# Fitting a nanobody to a YolD-like protein

How can a binder cover exposed hydrophobic side chains while also satisfying the charges around them? This site on a YolD-like protein from Bacillaceae poses that problem, with glutamate-rich helical surface next to methionine, isoleucine and phenylalanine side chains. All structures and binding effects here are model predictions, and experiments might show something different.

Target sequence: MKLTKPKKVKKPSRPSRDEFELEELANTLTEALEDKAELRLTVWKREDPVRGKVVKMDGNTKLIHIENFTETIKVPFMDILFAQRF

Starting nanobody: QVQLQESGGGLVQAGGSLRLSCTTSGFTFDNGQISWFRQAPGEEREFVGAIHLLSDSTYYADSVKGRFTISRDNAKNTFYLQMNSLKTEDTAVYYCAAGKRLSRDESSADYWGQGTQVTVSS

Numbering is sequential along each chain and follows no antibody scheme. Every mutation is in the binder, whose binding loops are CDR1, CDR2 and CDR3. Each step is made on and compared with the current lead, initially the starting nanobody.

## The acidic helix and CDR3

Step 1. What happens when p.Arg101Asn + p.Arg104Met removes positive charge from CDR3?

Result: Predicted binding is weaker. In the current lead, Arg101 forms salt bridges with target Glu31 and Glu34, and Arg104 with target Glu19. Losing these pairings is a plausible cause, but the variant cannot be placed reliably.

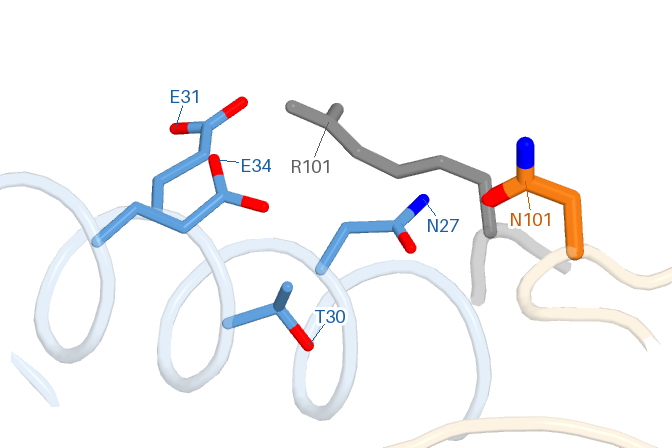
Close-up of p.Arg101Asn, with the old side chain gray, the new one orange, and target Asn27, Thr30, Glu31 and Glu34 blue. In every panel, a dashed line is a polar contact in that particular model; only those that persist from model to model count as bonds in the text.

Step 2. What about reversing a charge with p.Arg101Glu?

Result: The mutation is predicted to be deleterious. Glu101 finds no lasting partner in place of target Glu31 and Glu34, which probably repel it. Binder Leu53, Leu54 and Leu102 also lose contacts.

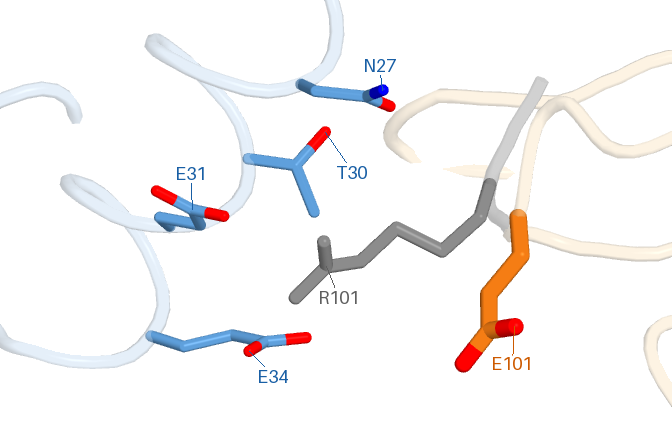
Here p.Arg101Glu appears with target Glu31 and Glu34.

## The hydrophobic patch and its borders

Step 3. How does p.Asp30Ser + p.His52Phe, spanning CDR1 and CDR2, fare?

Result: The pair is predicted to be neutral and is not kept. Ser30 retains the backbone hydrogen bond to target Gly59 and adds contacts with Met57 and Asp58. Phe52 still meets target Phe77 and also reaches Leu22 and Ala26, while binder Leu54 leaves target Lys62. Extra contacts need not improve a design.

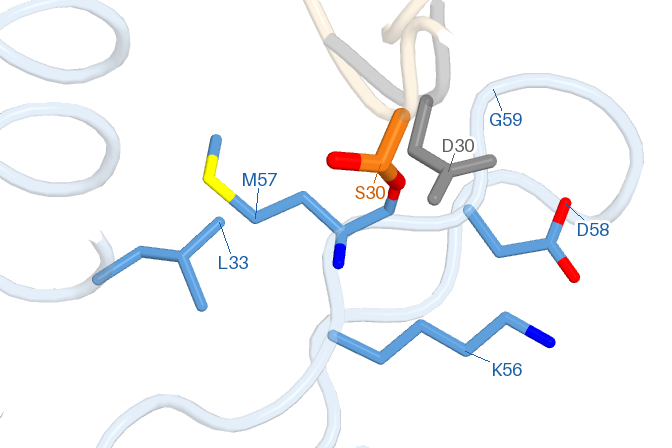
The p.Asp30Ser site is shown with target Met57, Asp58 and Gly59.

Step 4. What does p.Leu54Glu + p.Ser55Trp do in CDR2?

Result: This variant is expected to be a much weaker binder. Leu54 normally nestles among target Met57, Lys62, Ile64 and Phe77, with Ser55 against target Phe77 and Met78. Burying a charge or crowding in a large ring could each be costly, though the new geometry is uncertain.

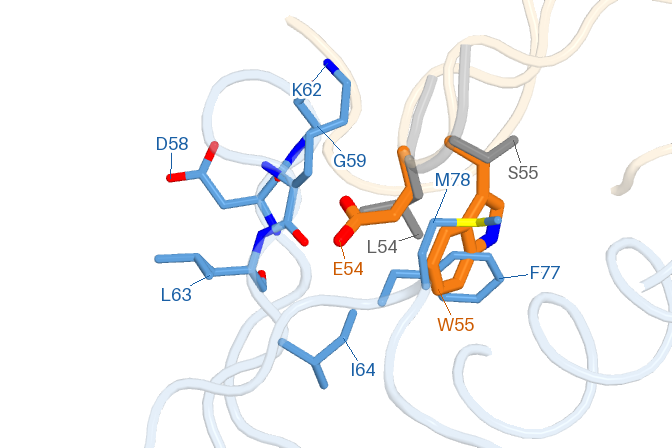
The p.Leu54Glu + p.Ser55Trp variant is laid onto the earlier pose, beside target Ile64, Phe77 and Met78.

Step 5. And p.Leu53Thr + p.Leu102Tyr, in CDR2 and CDR3?

Result: Predicted binding is about the same, so the current lead stays. Thr53 loses the backbone hydrogen bond to target Lys62. Tyr102 keeps leucine's contact with target Glu23 but not those with Ala26 and Asn27. Binder Asn31 picks up both residues, perhaps compensating.

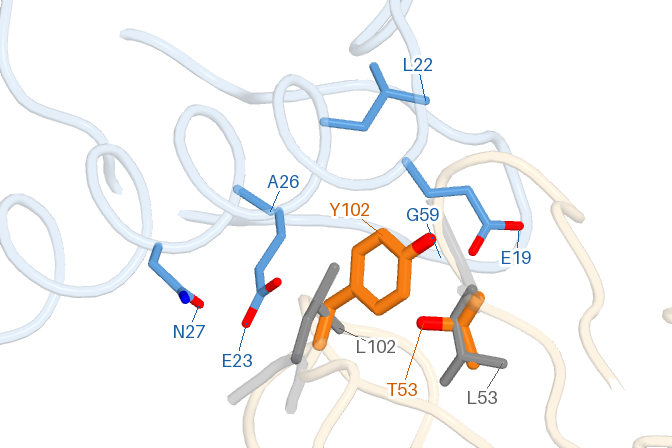
This view shows p.Leu53Thr + p.Leu102Tyr with target Glu23, Ala26, Asn27 and Gly59.

Step 6. How does CDR2 respond to p.Leu54Thr + p.Asp56Glu?

Result: The combination is predicted to be harmful. Threonine offers the hydrophobic patch less surface than leucine, and glutamate lengthens the side chain that pairs with target Lys62. Either might matter, and no trustworthy pose emerges to distinguish them.

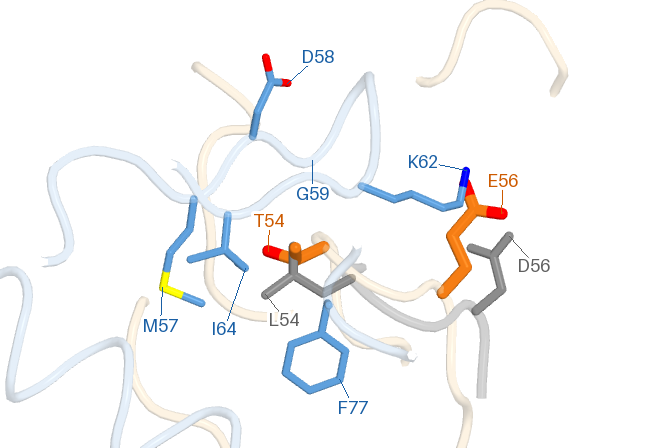
Target Met57, Lys62, Ile64 and Phe77 accompany p.Leu54Thr + p.Asp56Glu.

Step 7. What follows from removing a CDR1 charge with p.Asp30Asn?

Result: The mutation is predicted to be neutral and is set aside. The hydrogen bond to target Gly59 persists, as it uses only backbone atoms. Elsewhere, binder Leu54 loses its packing against target Lys62, and binder Arg101 its salt bridge to Glu34.

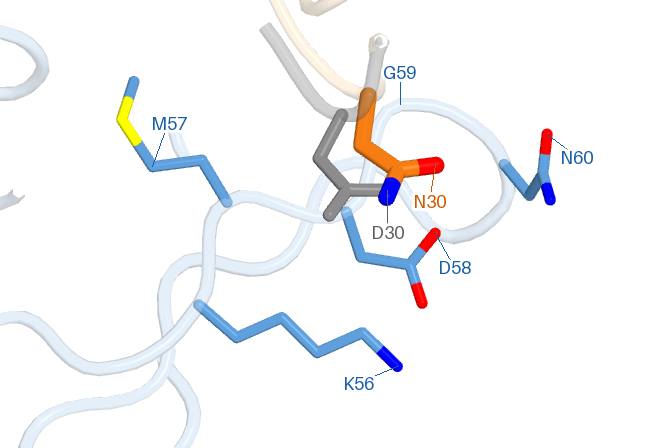
Here p.Asp30Asn is drawn beside target Asp58, Gly59 and Asn60.

Step 8. What is the effect of p.Ser55Arg + p.Arg104Lys?

Result: A weaker binder is expected. Arginine may fit poorly where serine meets target Phe77 and Met78, or the shorter lysine may pair less well with target Glu19. The modelled complex is too uncertain to say.

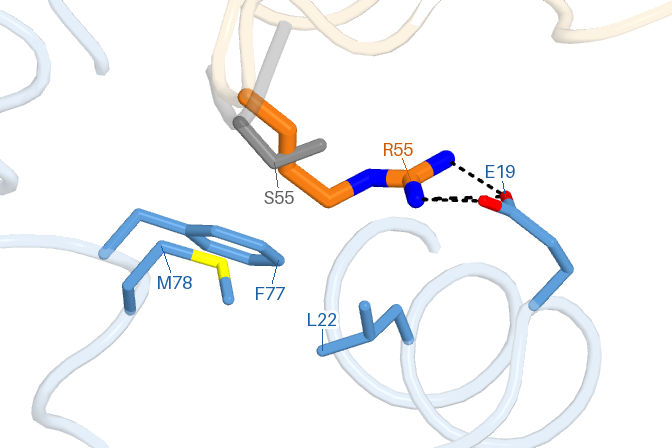
The p.Ser55Arg site appears with target Leu22, Phe77 and Met78.

## Along the helix face

Step 9. What does p.Tyr59Lys in CDR2 change?

Result: Predicted binding is much stronger, and this variant becomes the current lead. Tyrosine simply rests against target Glu19. Lysine preserves that packing and adds salt bridges to target Glu19 and Glu23, so charge complementarity probably explains the gain.

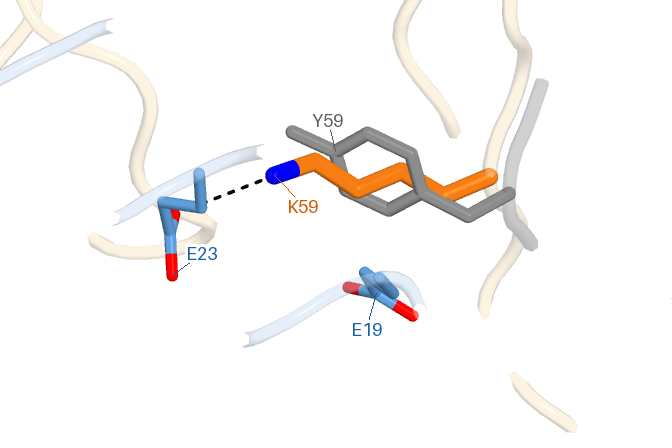
Close-up of p.Tyr59Lys with target Glu19 and Glu23.

Step 10. How does a smaller, polar residue fare in CDR3, with p.Leu102Thr?

Result: It is predicted to be strongly deleterious. Threonine still touches target Glu23 and hydrogen-bonds to Asn27, but loses Ala26, suggesting that leucine's nonpolar reach matters. Binder Asp30, Leu54 and Ser55 also lose contacts.

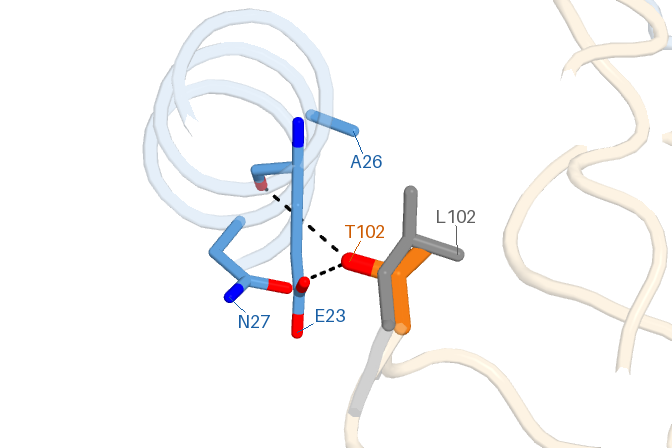
Target Glu23, Ala26 and Asn27 are drawn around p.Leu102Thr.

Step 11. What happens when p.Asn31Phe + p.Leu53Phe puts aromatic rings in CDR1 and CDR2?

Result: The pair is predicted to be beneficial, and both mutations join the current lead. Phe31 keeps asparagine's contact with target Met57 and extends to Leu33, plausibly burying more hydrophobic surface. Phe53 retains the backbone hydrogen bond to target Lys62. This step alone cannot divide the credit.

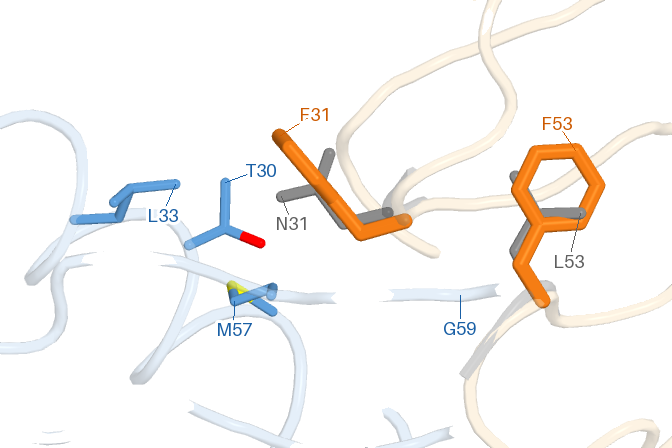
This view shows p.Asn31Phe + p.Leu53Phe with target Thr30, Leu33, Met57 and Gly59.

Step 12. What about enlarging a CDR2 side chain with p.Ser57Trp?

Result: The change is predicted to be harmless but brings no gain, and is not kept. Serine only grazes target Leu22, whereas tryptophan lies against both Leu22 and Glu19. The contacts do not explain why this makes no difference.

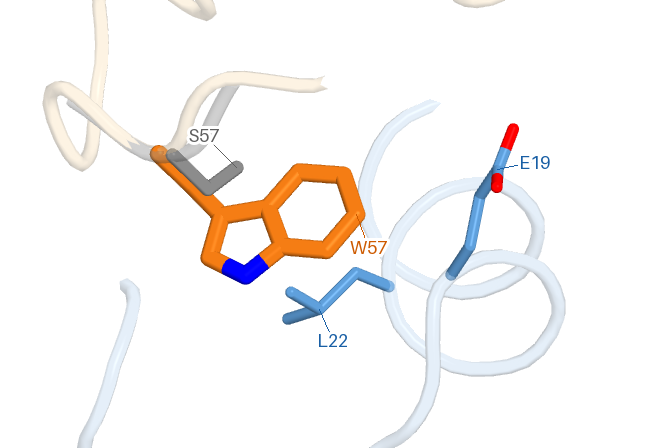
Here p.Ser57Trp appears beside target Glu19 and Leu22.

Step 13. How does CDR3 take p.Leu102Pro?

Result: Predicted binding is far weaker. Proline keeps contact with target Glu23 but loses the Ala26 packing and the backbone hydrogen bond to Asn27. Its compact ring constrains the backbone and removes the amide hydrogen, which may account for these losses.

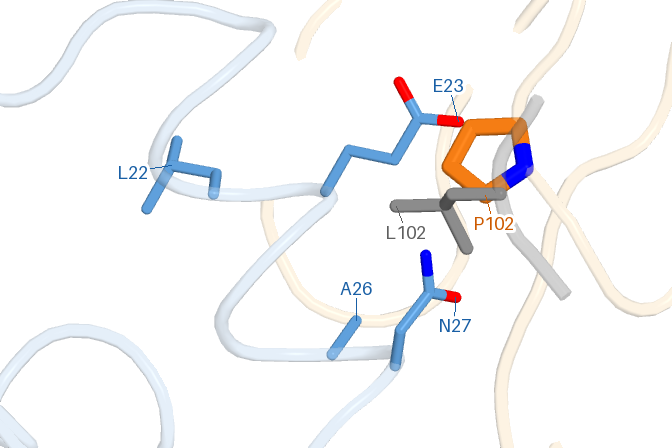
The p.Leu102Pro site is shown with target Glu23, Ala26 and Asn27.

Step 14. And p.Leu102Tyr on its own?

Result: This variant is expected to be a much weaker binder. Tyrosine holds target Glu23 and Asn27 but, like threonine and proline, misses Ala26. Binder Leu54 and Ser55 lose contacts too. The mutation may have been tolerated in step 5 because binder Asn31, since replaced, covered Ala26.

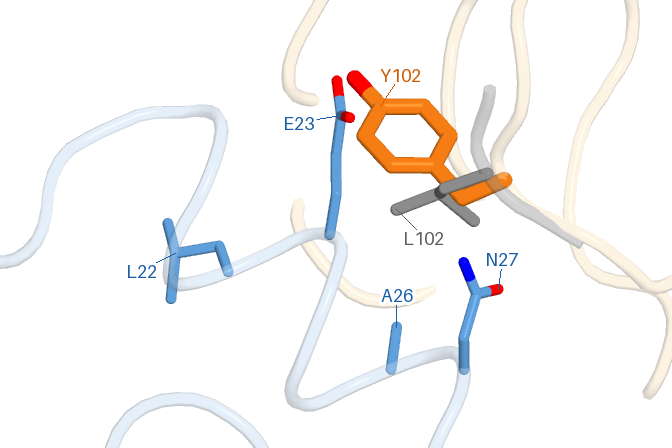
Close-up of p.Leu102Tyr with target Glu23, Ala26 and Asn27.

## CDR1 and the target's strand and loop

Step 15. What comes of p.Asp30Glu + p.Arg104Leu?

Result: Together they are predicted to be very harmful. Neither new residue engages the target consistently, so the backbone bond to Gly59 and the salt bridge to Glu19 disappear. Binder Phe31 also leaves target Leu33 and Met57. Either mutation could be responsible.

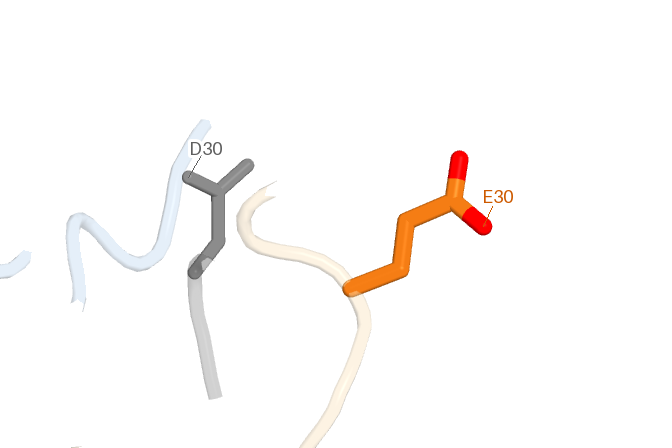
The p.Asp30Glu site is shown with the old binder laid onto the new pose.

Step 16. What if p.Phe31Asn restores the starting residue while Phe53 stays?

Result: The reversal is predicted to be deleterious. Asn31 touches target Met57 and hydrogen-bonds to Thr30 but gives up Leu33, and nearby binder contacts rearrange. This isolates a contribution from Phe31, probably through hydrophobic packing.

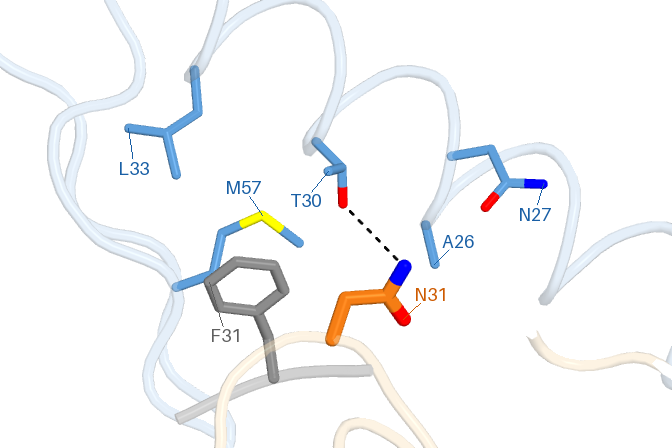
Target Thr30, Leu33 and Met57 are drawn with p.Phe31Asn.

Step 17. How does p.Phe31Asn + p.Lys100Arg, which adds a CDR3 change, compare?

Result: Predicted binding is again weaker than the current lead's. Asn31 contacts target Ala26, Thr30 and Met57 but still misses Leu33. Lys100 only brushes target Thr30 and Glu34, and arginine settles on no partner, offering no evident compensation.

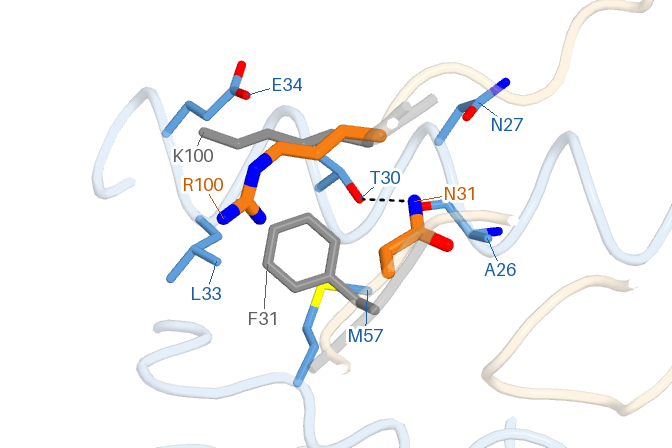
Here p.Phe31Asn + p.Lys100Arg appears with target Ala26, Thr30, Leu33, Glu34 and Met57.

Step 18. What does p.Asp30Asn do in the current lead?

Result: It is predicted to be helpful and is kept. Asn30 preserves the backbone bond to target Gly59, adds a side-chain hydrogen bond to that backbone, and both touches and hydrogen-bonds to target Asp58. Binder Arg101 also gains packing against target Thr30. A neutral amide plausibly suits Asp58 better than another negative charge does. Step 7 shows neither these contacts nor a gain, so the benefit seems to depend on the mutations adopted in between.

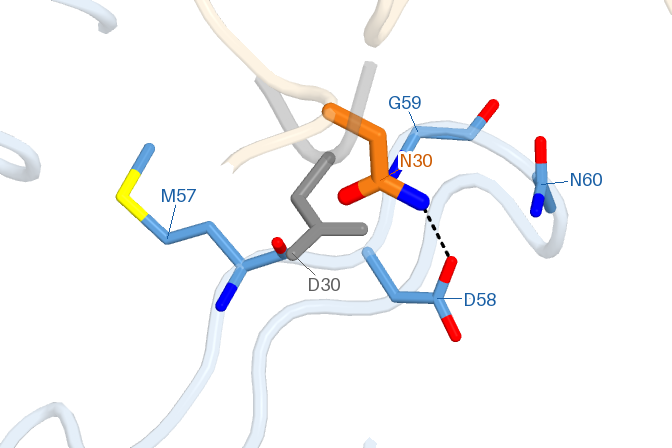
Close-up of p.Asp30Asn with target Met57, Asp58, Gly59 and Asn60.

## The whole interface

The best design carries p.Asp30Asn + p.Asn31Phe + p.Leu53Phe + p.Tyr59Lys. It is expected to be a much stronger binder than the starting nanobody, and its interface is modelled with confidence.

Final sequence: QVQLQESGGGLVQAGGSLRLSCTTSGFTFNFGQISWFRQAPGEEREFVGAIHFLSDSTKYADSVKGRFTISRDNAKNTFYLQMNSLKTEDTAVYYCAAGKRLSRDESSADYWGQGTQVTVSS

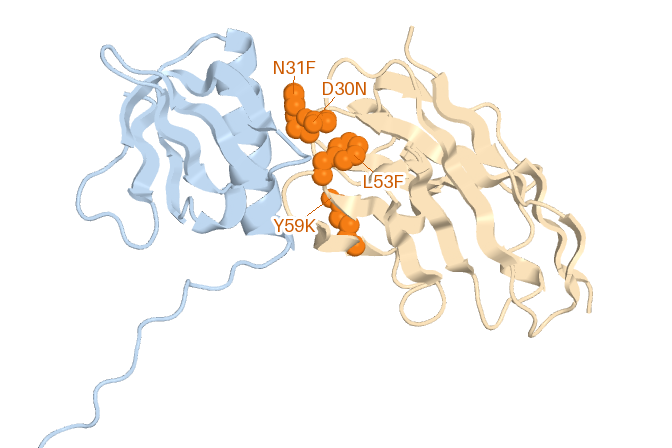
The final complex shows the target in pale blue, the binder in pale orange, and side chains that differ from the start as orange spheres.

The predictions favor positive side chains facing the acidic helix. In the final model, binder Lys59 and Arg104 pair with target Glu19, and Arg101 with target Glu34. Single mutations support this at positions 59 and 101, whereas Arg104 changes only alongside other residues.

They also favor well-fitted hydrophobic side chains: Phe31 against target Leu33 and Met57, Leu102 against target Ala26, and probably Leu54 in the patch around target Ile64 and Phe77, with a small Ser55 beside it. With the other adopted mutations present, Asn30 suits the target's Asp58 and Gly59. The separate value of binder Phe53 remains unresolved.

The changes to avoid, according to these predictions, are a negative charge at binder position 101, replacements of Leu102 that leave target Ala26 uncovered, and combinations that make position 54 polar or position 55 bulky.